The binder covered a patch of FliL, a flagellar protein from Chromobacteriaceae, where strands bearing hydrophobic side chains lay beside a helix and a loop, with charged residues around the edges. The binder itself was a helical miniprotein of 66 residues that met this surface with its second and third helices.

Target sequence: MTIKTWVMAVSLGMAVAAAGATATWFVLKGPQHKATAEAPETVAQDKTVYKYLSVDKVIVMLRDPADSAQPHYLAVDLVIKVAAEKEAETKEQLPLLRSIALRSLSNYAPDKARSMTVDQTTAALNKAFDEDYVHSHSDKPFKTALISKLIIE

Starting binder sequence: GLLETLVKTFKSLVKTAIRIGKPHVKEIAKLFTEAAEEILEEYSPEEAIEIMIYYIEGMTQLVRAA

Structure prediction before any mutation:
């Protein structure tokens, strides 16, 4: 009995001390992590030498309604950002990247394609690339793909 | 070979598109032809086959729409 009472008294004292320190911290600095933890972010500078490979003239016909008066097409030029040591491996895979891009873009109706921003189209293509490498159980050898030209007519 | 057959099919579709005689159709057929020529020049036959299939599908849609 006596030991339980003493343990409760010590625990209460420690809880009050901890609560006091916590409250002082909130009063002095506000939300801890979001407001006061803006210490200089230690970001290791990326020293990677990047190369840029081109996948030009990715051209698809857009799927129009059956009675459309004119055919419409989408043309994309891609730039593949890749670390220098991965350049040769990535260059061998450019035909694969073109095929993935053709497949991904061939599903758009013209209204959908026109409504997409360059950033949205870029994100969709990079997602298609990532998914293909995941499906094939392979590592993507390049950093990212960028759109250098987008034409919808 | 398979690539040679695909190239013949593609050229036949281009001829058909040109015979339609519409300027917009000819313009698109020229774009596909230029793209196909680059692929056949730069890529090996194995690499070119799948891409040529997509270009044949595109030209088929062009001819059907015209």
């Amino acid at each position: 009995m006596t030991i339980k009472t003493w343990v409760m008294a010590v625990s209460l004292g420690m809880a009050v001390a901890a609560a006091g320190a916590t409250a002082t911290w909130f009063v002095l600095k506000g939300p801890q992590h979001k407001a006061t933890a803006e210490a200089p972010e230690t970001v290791a500078q990326d020293k990677t030498v990047y190369k840029y490979l081109s996948v030009d003239k990715v051209i698809v016909m857009l799927r129009d309604p059956a009675d459309s008066a004119q055919p419409h097409y989408l043309a994309v030029d891609l730039v593949i950002k890749v670390a220098a040591e991965k350049e040769a491996e990535t260059k061998e895979q450019l035909p694969l990247l073109r095929s993935i891009a053709l497949r991904s873009l061939s599903n758009y109706a013209p209204d959908k394609a026109r409504s997409m921003t360059v950033d949205q189209t870029t994100a969709a293509l990079n997602k298609a690339f990532d998914e293909d490498y995941v499906h094939s159980h392979s590592d993507k050898p390049f950093k990212t793909a960028l759109i250098s030209k987008l034409i919808i007519e | 070979g398979l690539l040679e057959t695909l190239v013949k099919t593609f050229k036949s579709l281009v001829k058909t598109a040109i015979r339609i005689g519409k300027p917009h159709v000819k313009e698109i057929a020229k774009l596909f032809t230029e793209a196909a020529e680059e692929i056949l020049e730069e890529y090996s036959p194995e690499e070119a086959i799948e891409i040529m299939i997509y270009y044949i599908e595109g030209m088929t849609q062009l001819v059907r729409a015209a």

Each step applied one or more swaps to the incumbent, the best design so far, and was judged against it. Every structure and outcome described here came from computational prediction, and none was measured.

## Step 1: Positions 39 and 55

I39Y+Y55V was predicted to weaken binding greatly. Binder Ile39, in helix 2, had rested against target Arg98, while Tyr55, in helix 3, had touched target Leu102 and hydrogen-bonded to the backbone of target Lys57. The variant could not be placed reliably. Crowding at 39 and loss of the tyrosine at 55 were both plausible causes.

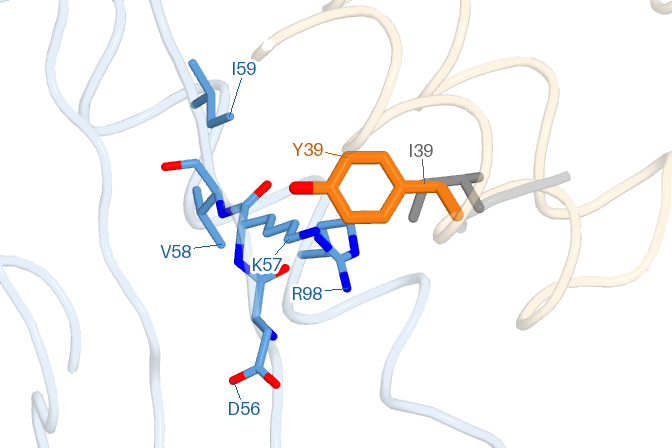
I39Y overlaid on the earlier pose near target Lys57, Ile59 and Arg98, with the old side chain gray, the new one orange and target residues blue. Here and below, any dashes link polar atoms that lie close in one sampled model; the text counts only contacts that most of the models share.

## Step 2: Position 61

Q61Y scored below the incumbent. The helix 3 glutamine had lain against target Met61, and with tyrosine no dependable pose emerged. A rigid ring may have been harder to accommodate than a flexible side chain.

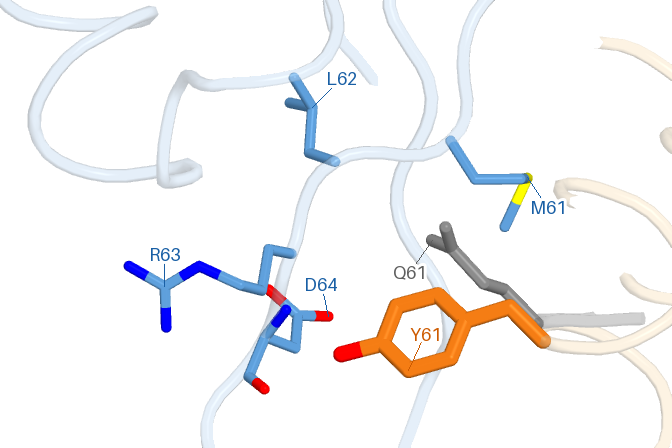
Q61Y overlaid on the earlier pose, beside target Met61, Leu62, Arg63 and Asp64.

## Step 3: Position 32

The swap F32R was predicted to be severely damaging. From helix 2, Phe32 had covered Ile59, Val60 and Met61 on a target strand. The arginine variant had no convincing pose, probably because it brought a charge to a hydrophobic patch that had suited the ring.

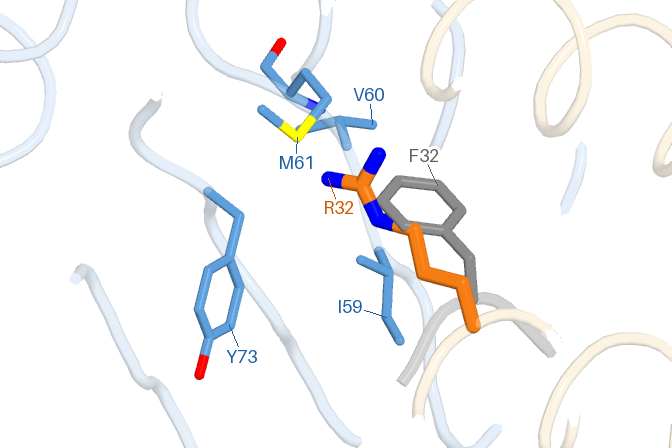
F32R overlaid on the earlier pose, with target Ile59, Val60, Met61 and Tyr73.

## Step 4: Position 47

E47V was expected to hurt. Glu47, in binder helix 3, had leaned on target Pro95, and the variant's placement was uncertain. Valine is shorter and branches close to the backbone, so it may have lacked the reach or suited the helix less well.

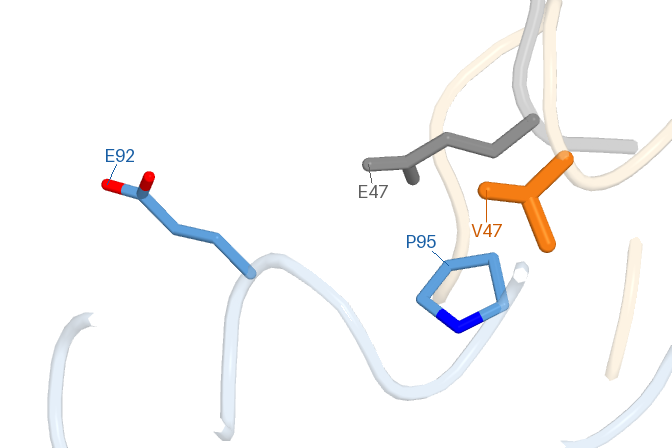
E47V overlaid on the earlier pose, near target Glu92 and Pro95.

## Step 5: Positions 62 and 65

L62Y+A65T scored far below the incumbent. Near the end of helix 3, binder Leu62 had contacted target Met61 and Pro71, and binder Ala65 had shared that proline. Both replacements added bulk and a hydroxyl group, which may have spoiled a close nonpolar fit. No reliable pose remained, and neither swap could be blamed individually.

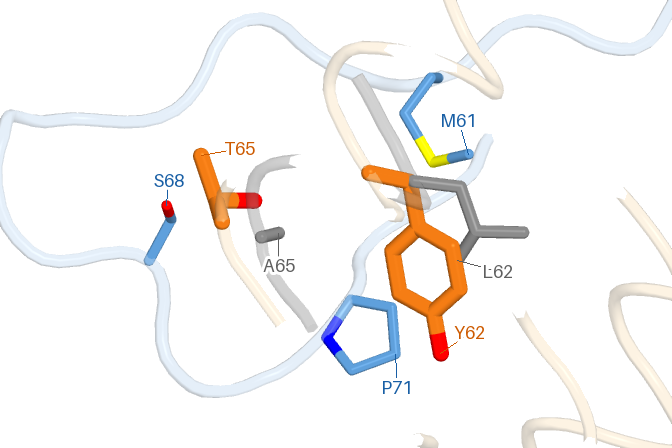
L62Y+A65T with target Met61, Ser68 and Pro71.

## Step 6: Positions 50 and 61

E50I+Q61E, both in helix 3, was predicted to be neutral. Glu50 had touched target Ser99, whereas Ile50 found no consistent partner. Glu61 retained target Met61 and added Pro71. The pose shifted, rearranging helix 2 contacts and removing the hydrogen bond from binder His24 to the target Pro71 backbone. Gains and losses may have balanced, and the pair was not kept.

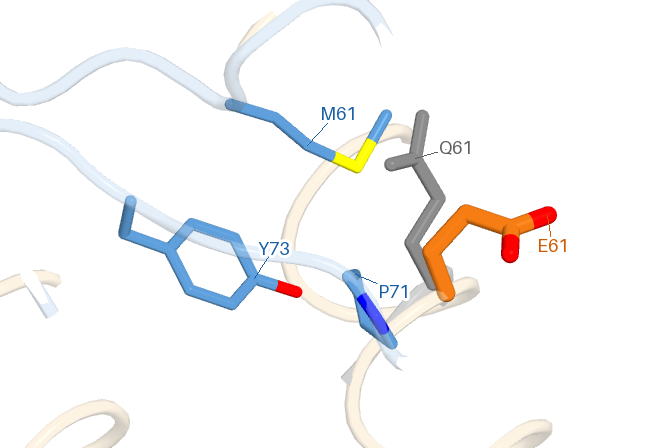
Q61E near target Met61, Pro71 and Tyr73, with the old binder overlaid on the new pose.

## Step 7: Position 28

I28K was predicted to be deleterious. Ile28, in binder helix 2, had packed against target Tyr73, and the lysine variant gave no trustworthy pose. A compact hydrophobic side chain was probably a better partner for that ring than a long, charged one.

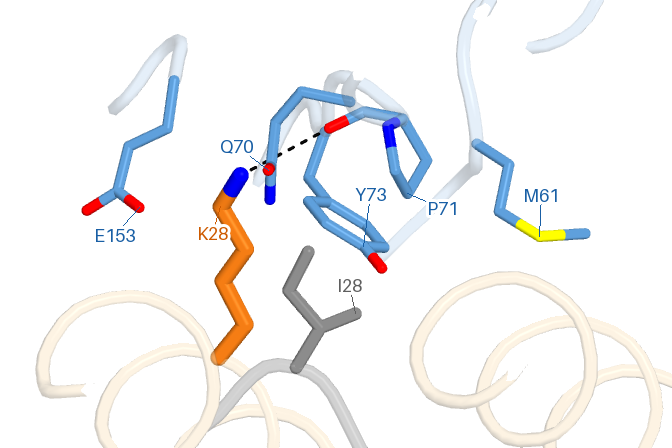
I28K among target Met61, Pro71, Tyr73 and Glu153.

## Step 8: Positions 24 and 31

The helix 2 pair H24I+L31I was predicted to weaken binding. His24 had contacted target Gln70 and Pro71, hydrogen-bonding to the proline's backbone, and Leu31 had met target Tyr73. Isoleucine removed a polar group at one site and moved the branch point at the other. Either could have mattered, and the variant's pose was too uncertain to help.

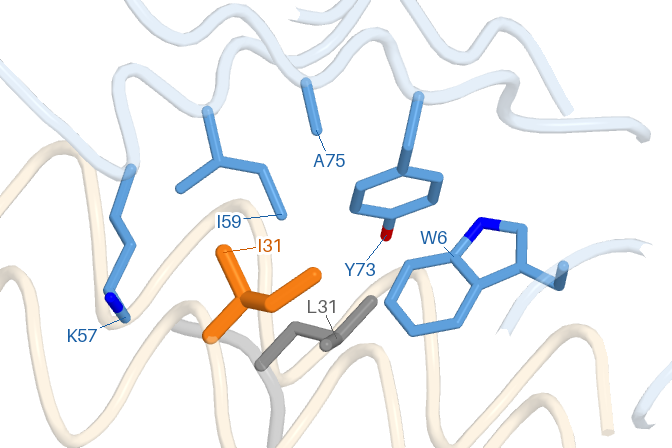
L31I with target Lys57, Ile59, Tyr73 and Ala75.

## Step 9: Position 24

On its own, H24T was expected to hurt badly. The binder's histidine had reached the target loop at Gln70 and Pro71, and with threonine no pose was secure. Insufficient reach was a possible reason. Loss of the backbone hydrogen bond alone seemed an incomplete explanation, since step 6 had lost it without a net penalty.

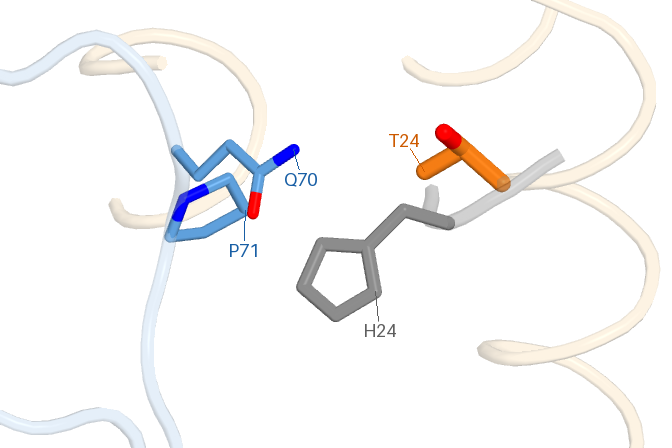
H24T overlaid on the earlier pose, beside target Gln70 and Pro71.

## Step 10: Positions 27 and 39

E27R+I39V, both in helix 2, was predicted to strengthen binding and became the incumbent. Binder Glu27 had sat near the similarly negative target Glu153, with which Arg27 now formed a salt bridge. Val39 preserved the contact with target Arg98. Turning repulsion into attraction was the likelier source of the gain, although the swaps were not tested separately.

Nearby, binder His24 moved its hydrogen bond to target Gln70, binder Leu31 exchanged target Tyr73 for Ile59, and binder Phe32 exchanged target Val60 for Tyr73.

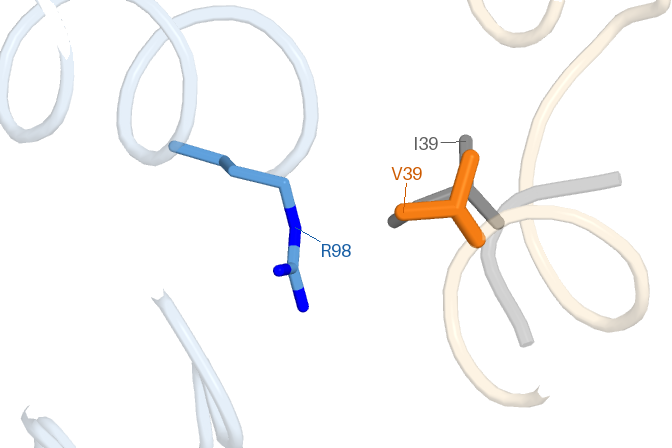
I39V beside target Arg98.

## Step 11: Position 57

E57F was predicted to be tolerated, scoring about level with the incumbent, and was not retained. Glu57, in binder helix 3, had only grazed target Met61, whereas phenylalanine settled against it. The added hydrophobic contact brought no evident benefit.

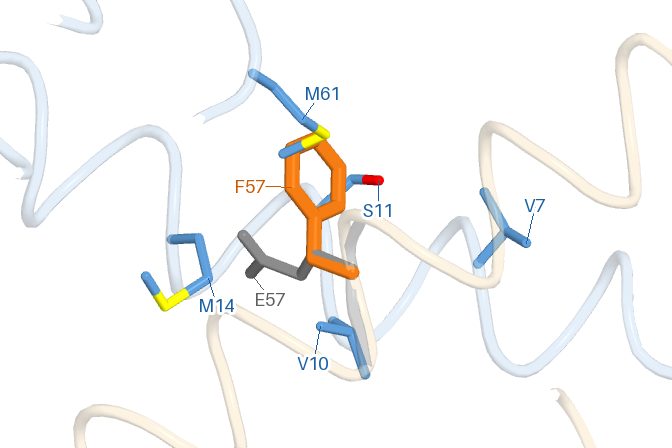
E57F near target Val10, Met14 and Met61, with the old binder overlaid on the new pose.

## Step 12: Position 61

With Q61F, the design scored below the incumbent. Binder Gln61 by then lay against target Pro71, as did the phenylalanine, but binder Leu31 lost its contact with target Ile59. The local packing did not explain the decline, though together with step 2 it suggested that aromatic rings suited this position poorly.

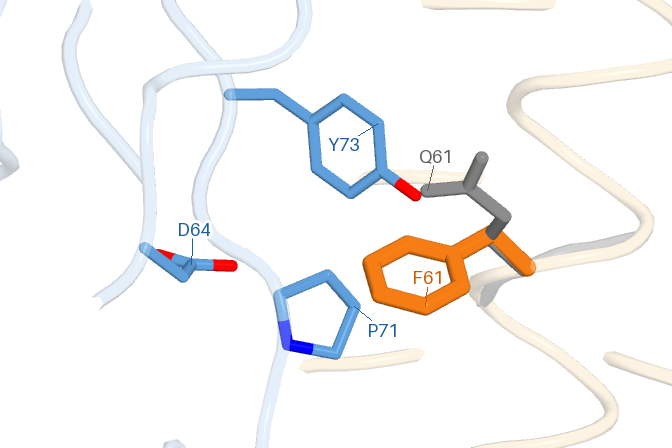
Q61F near target Asp64, Pro71 and Tyr73, with the old binder overlaid on the new pose.

## Step 13: Positions 38 and 47

E38D+E47K was predicted to be damaging. In helix 2, Asp38 remained near the negative target Asp56, as Glu38 had been. In helix 3, Lys47 kept the contact with target Pro95. These unchanged partners left the result unexplained.

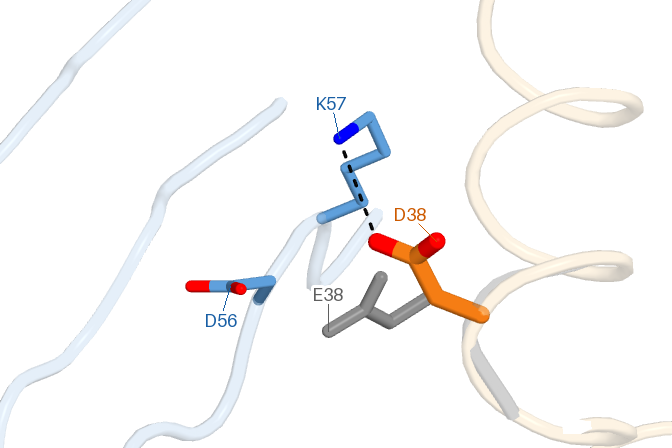
E38D beside target Asp56 and Lys57, with the old binder overlaid on the new pose.

## Step 14: Position 51

I51P was predicted to be strongly advantageous and was carried forward. In the incumbent, Ile51 of helix 3 had touched target Arg98, whereas proline contacted both Arg98 and Leu102. The pose shifted, bringing binder His24, Leu31 and Phe32 against target Pro71, Tyr73 and Val60, respectively. In return, the binder gave up the His24 hydrogen bond to target Gln70, the Phe32 contact with target Tyr73 and the Tyr54 contact with target Val60.

Proline usually disrupts helices, but is more easily accepted near their beginnings, where this one sat. Its compact ring may have let the whole binder settle more favorably.

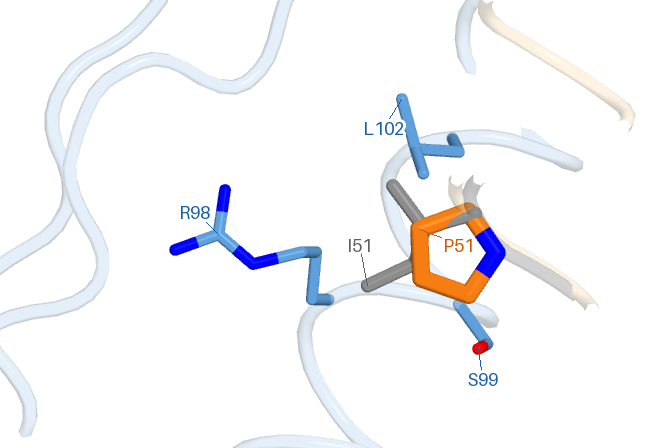
I51P with target Arg98, Ser99 and Leu102, the old binder overlaid on the new pose.

## Step 15: Positions 24 and 61

H24R+Q61R was expected to help, and both swaps joined the incumbent. Where His24 had simply rested on target Pro71, Arg24 hydrogen-bonded to the backbones of target Pro71 and Glu153. Arg61 kept the glutamine's contact with target Met61 and added hydrogen bonds to the backbones of target Met61 and Ser106. Arginine's length and multiple donor groups probably suited these backbone carbonyls, but each swap's share of the gain was unknown.

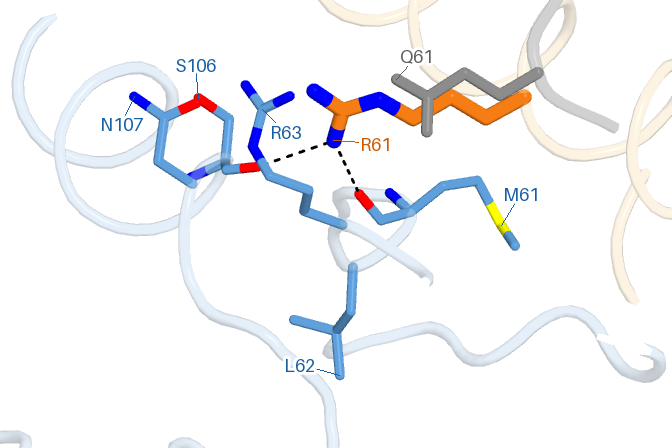
Q61R among target Met61, Leu62, Arg63, Ser106 and Asn107.

## Step 16: Position 28

Applied to this incumbent, I28K was predicted to weaken binding sharply. Lys28 still lay against target Tyr73 and even hydrogen-bonded to the target Pro71 backbone. However, binder Arg24 lost both of its backbone hydrogen bonds, and binder Leu31 left target Ile59. The lysine may have competed with the nearby arginine, compounding the poor fit suggested by step 7.

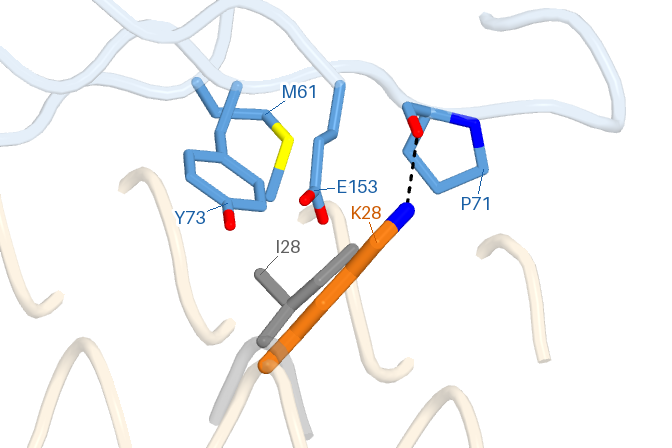
I28K beside target Met61, Pro71, Tyr73 and Glu153.

## Step 17: Positions 35 and 39

A35D+V39Y was predicted to be highly deleterious. In helix 2, Ala35 had fitted against target Lys57 and Val39 against target Arg98, but the variant could not be positioned with confidence. Aspartate may have buried a charge, or tyrosine may have been too large. Both variants containing Tyr39 fared very poorly, though each carried a second swap.

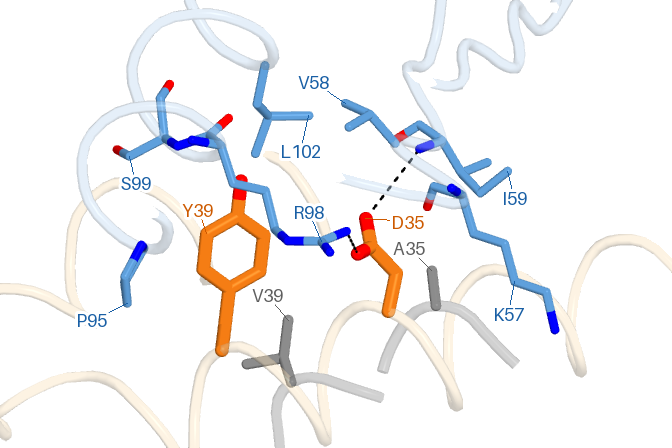
A35D+V39Y with target Lys57, Ile59, Pro95, Arg98 and Leu102.

## Step 18: Positions 10 and 24

F10M+R24F scored far below the incumbent. Position 10, in binder helix 1, had no lasting target contact before or after. Phe24 touched target Gln70 in a shifted pose but could not supply the arginine's hydrogen bonds to target Pro71 and Glu153. That loss was a plausible cause, although Met10 might also have disturbed the binder's fold.

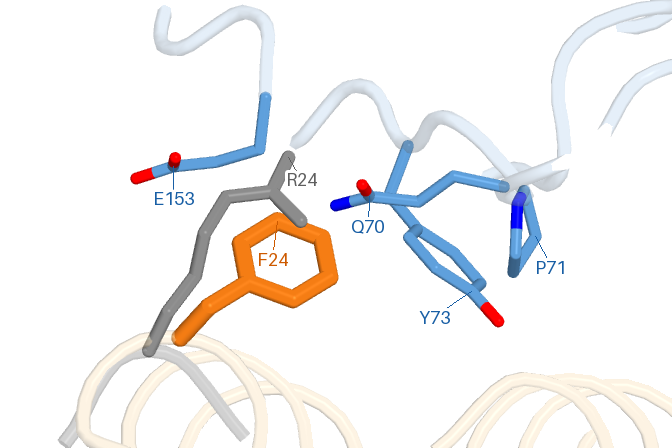
R24F near target Gln70, Pro71, Tyr73 and Glu153, with the old binder overlaid on the new pose.

## What the predictions favored

The best design was that of step 15, which carried H24R+E27R+I39V+I51P+Q61R. It scored far above the start and had a confidently predicted interface.

Final binder sequence: GLLETLVKTFKSLVKTAIRIGKPRVKRIAKLFTEAAEEVLEEYSPEEAIEPMIYYIEGMTRLVRAA

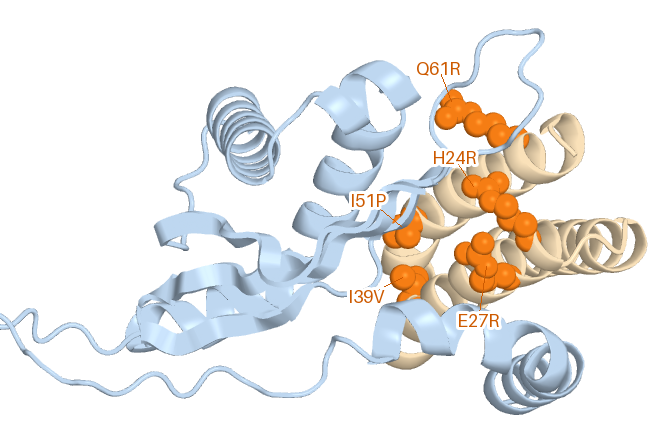
The final complex, with the target pale blue, the binder pale orange and side chains that differ from the start as orange spheres.

The predictions favored a hydrophobic center, with binder Ile28, Leu31 and Phe32 covering target Ile59, Val60, Met61 and Tyr73, and binder Leu62 and Ala65 meeting target Pro71. Against the target helix bearing Pro95, Arg98 and Leu102, the preferred binder placed compact Val39 and Pro51 and retained Glu47, Tyr43, Tyr54 and Tyr55. Around this center, the best design used long, positively charged side chains: Arg27 to pair with target Glu153, and Arg24 and Arg61 to donate hydrogen bonds to the target backbone.

The predictions argued against positive charge at binder positions 28 and 32, aromatic rings at 61, threonine at 24 and valine at 47. Paired swaps cautioned, less conclusively, against hydrophobic residues at 24, aspartate at 35, extra bulk at 39, 62 and 65, and removal of Tyr55.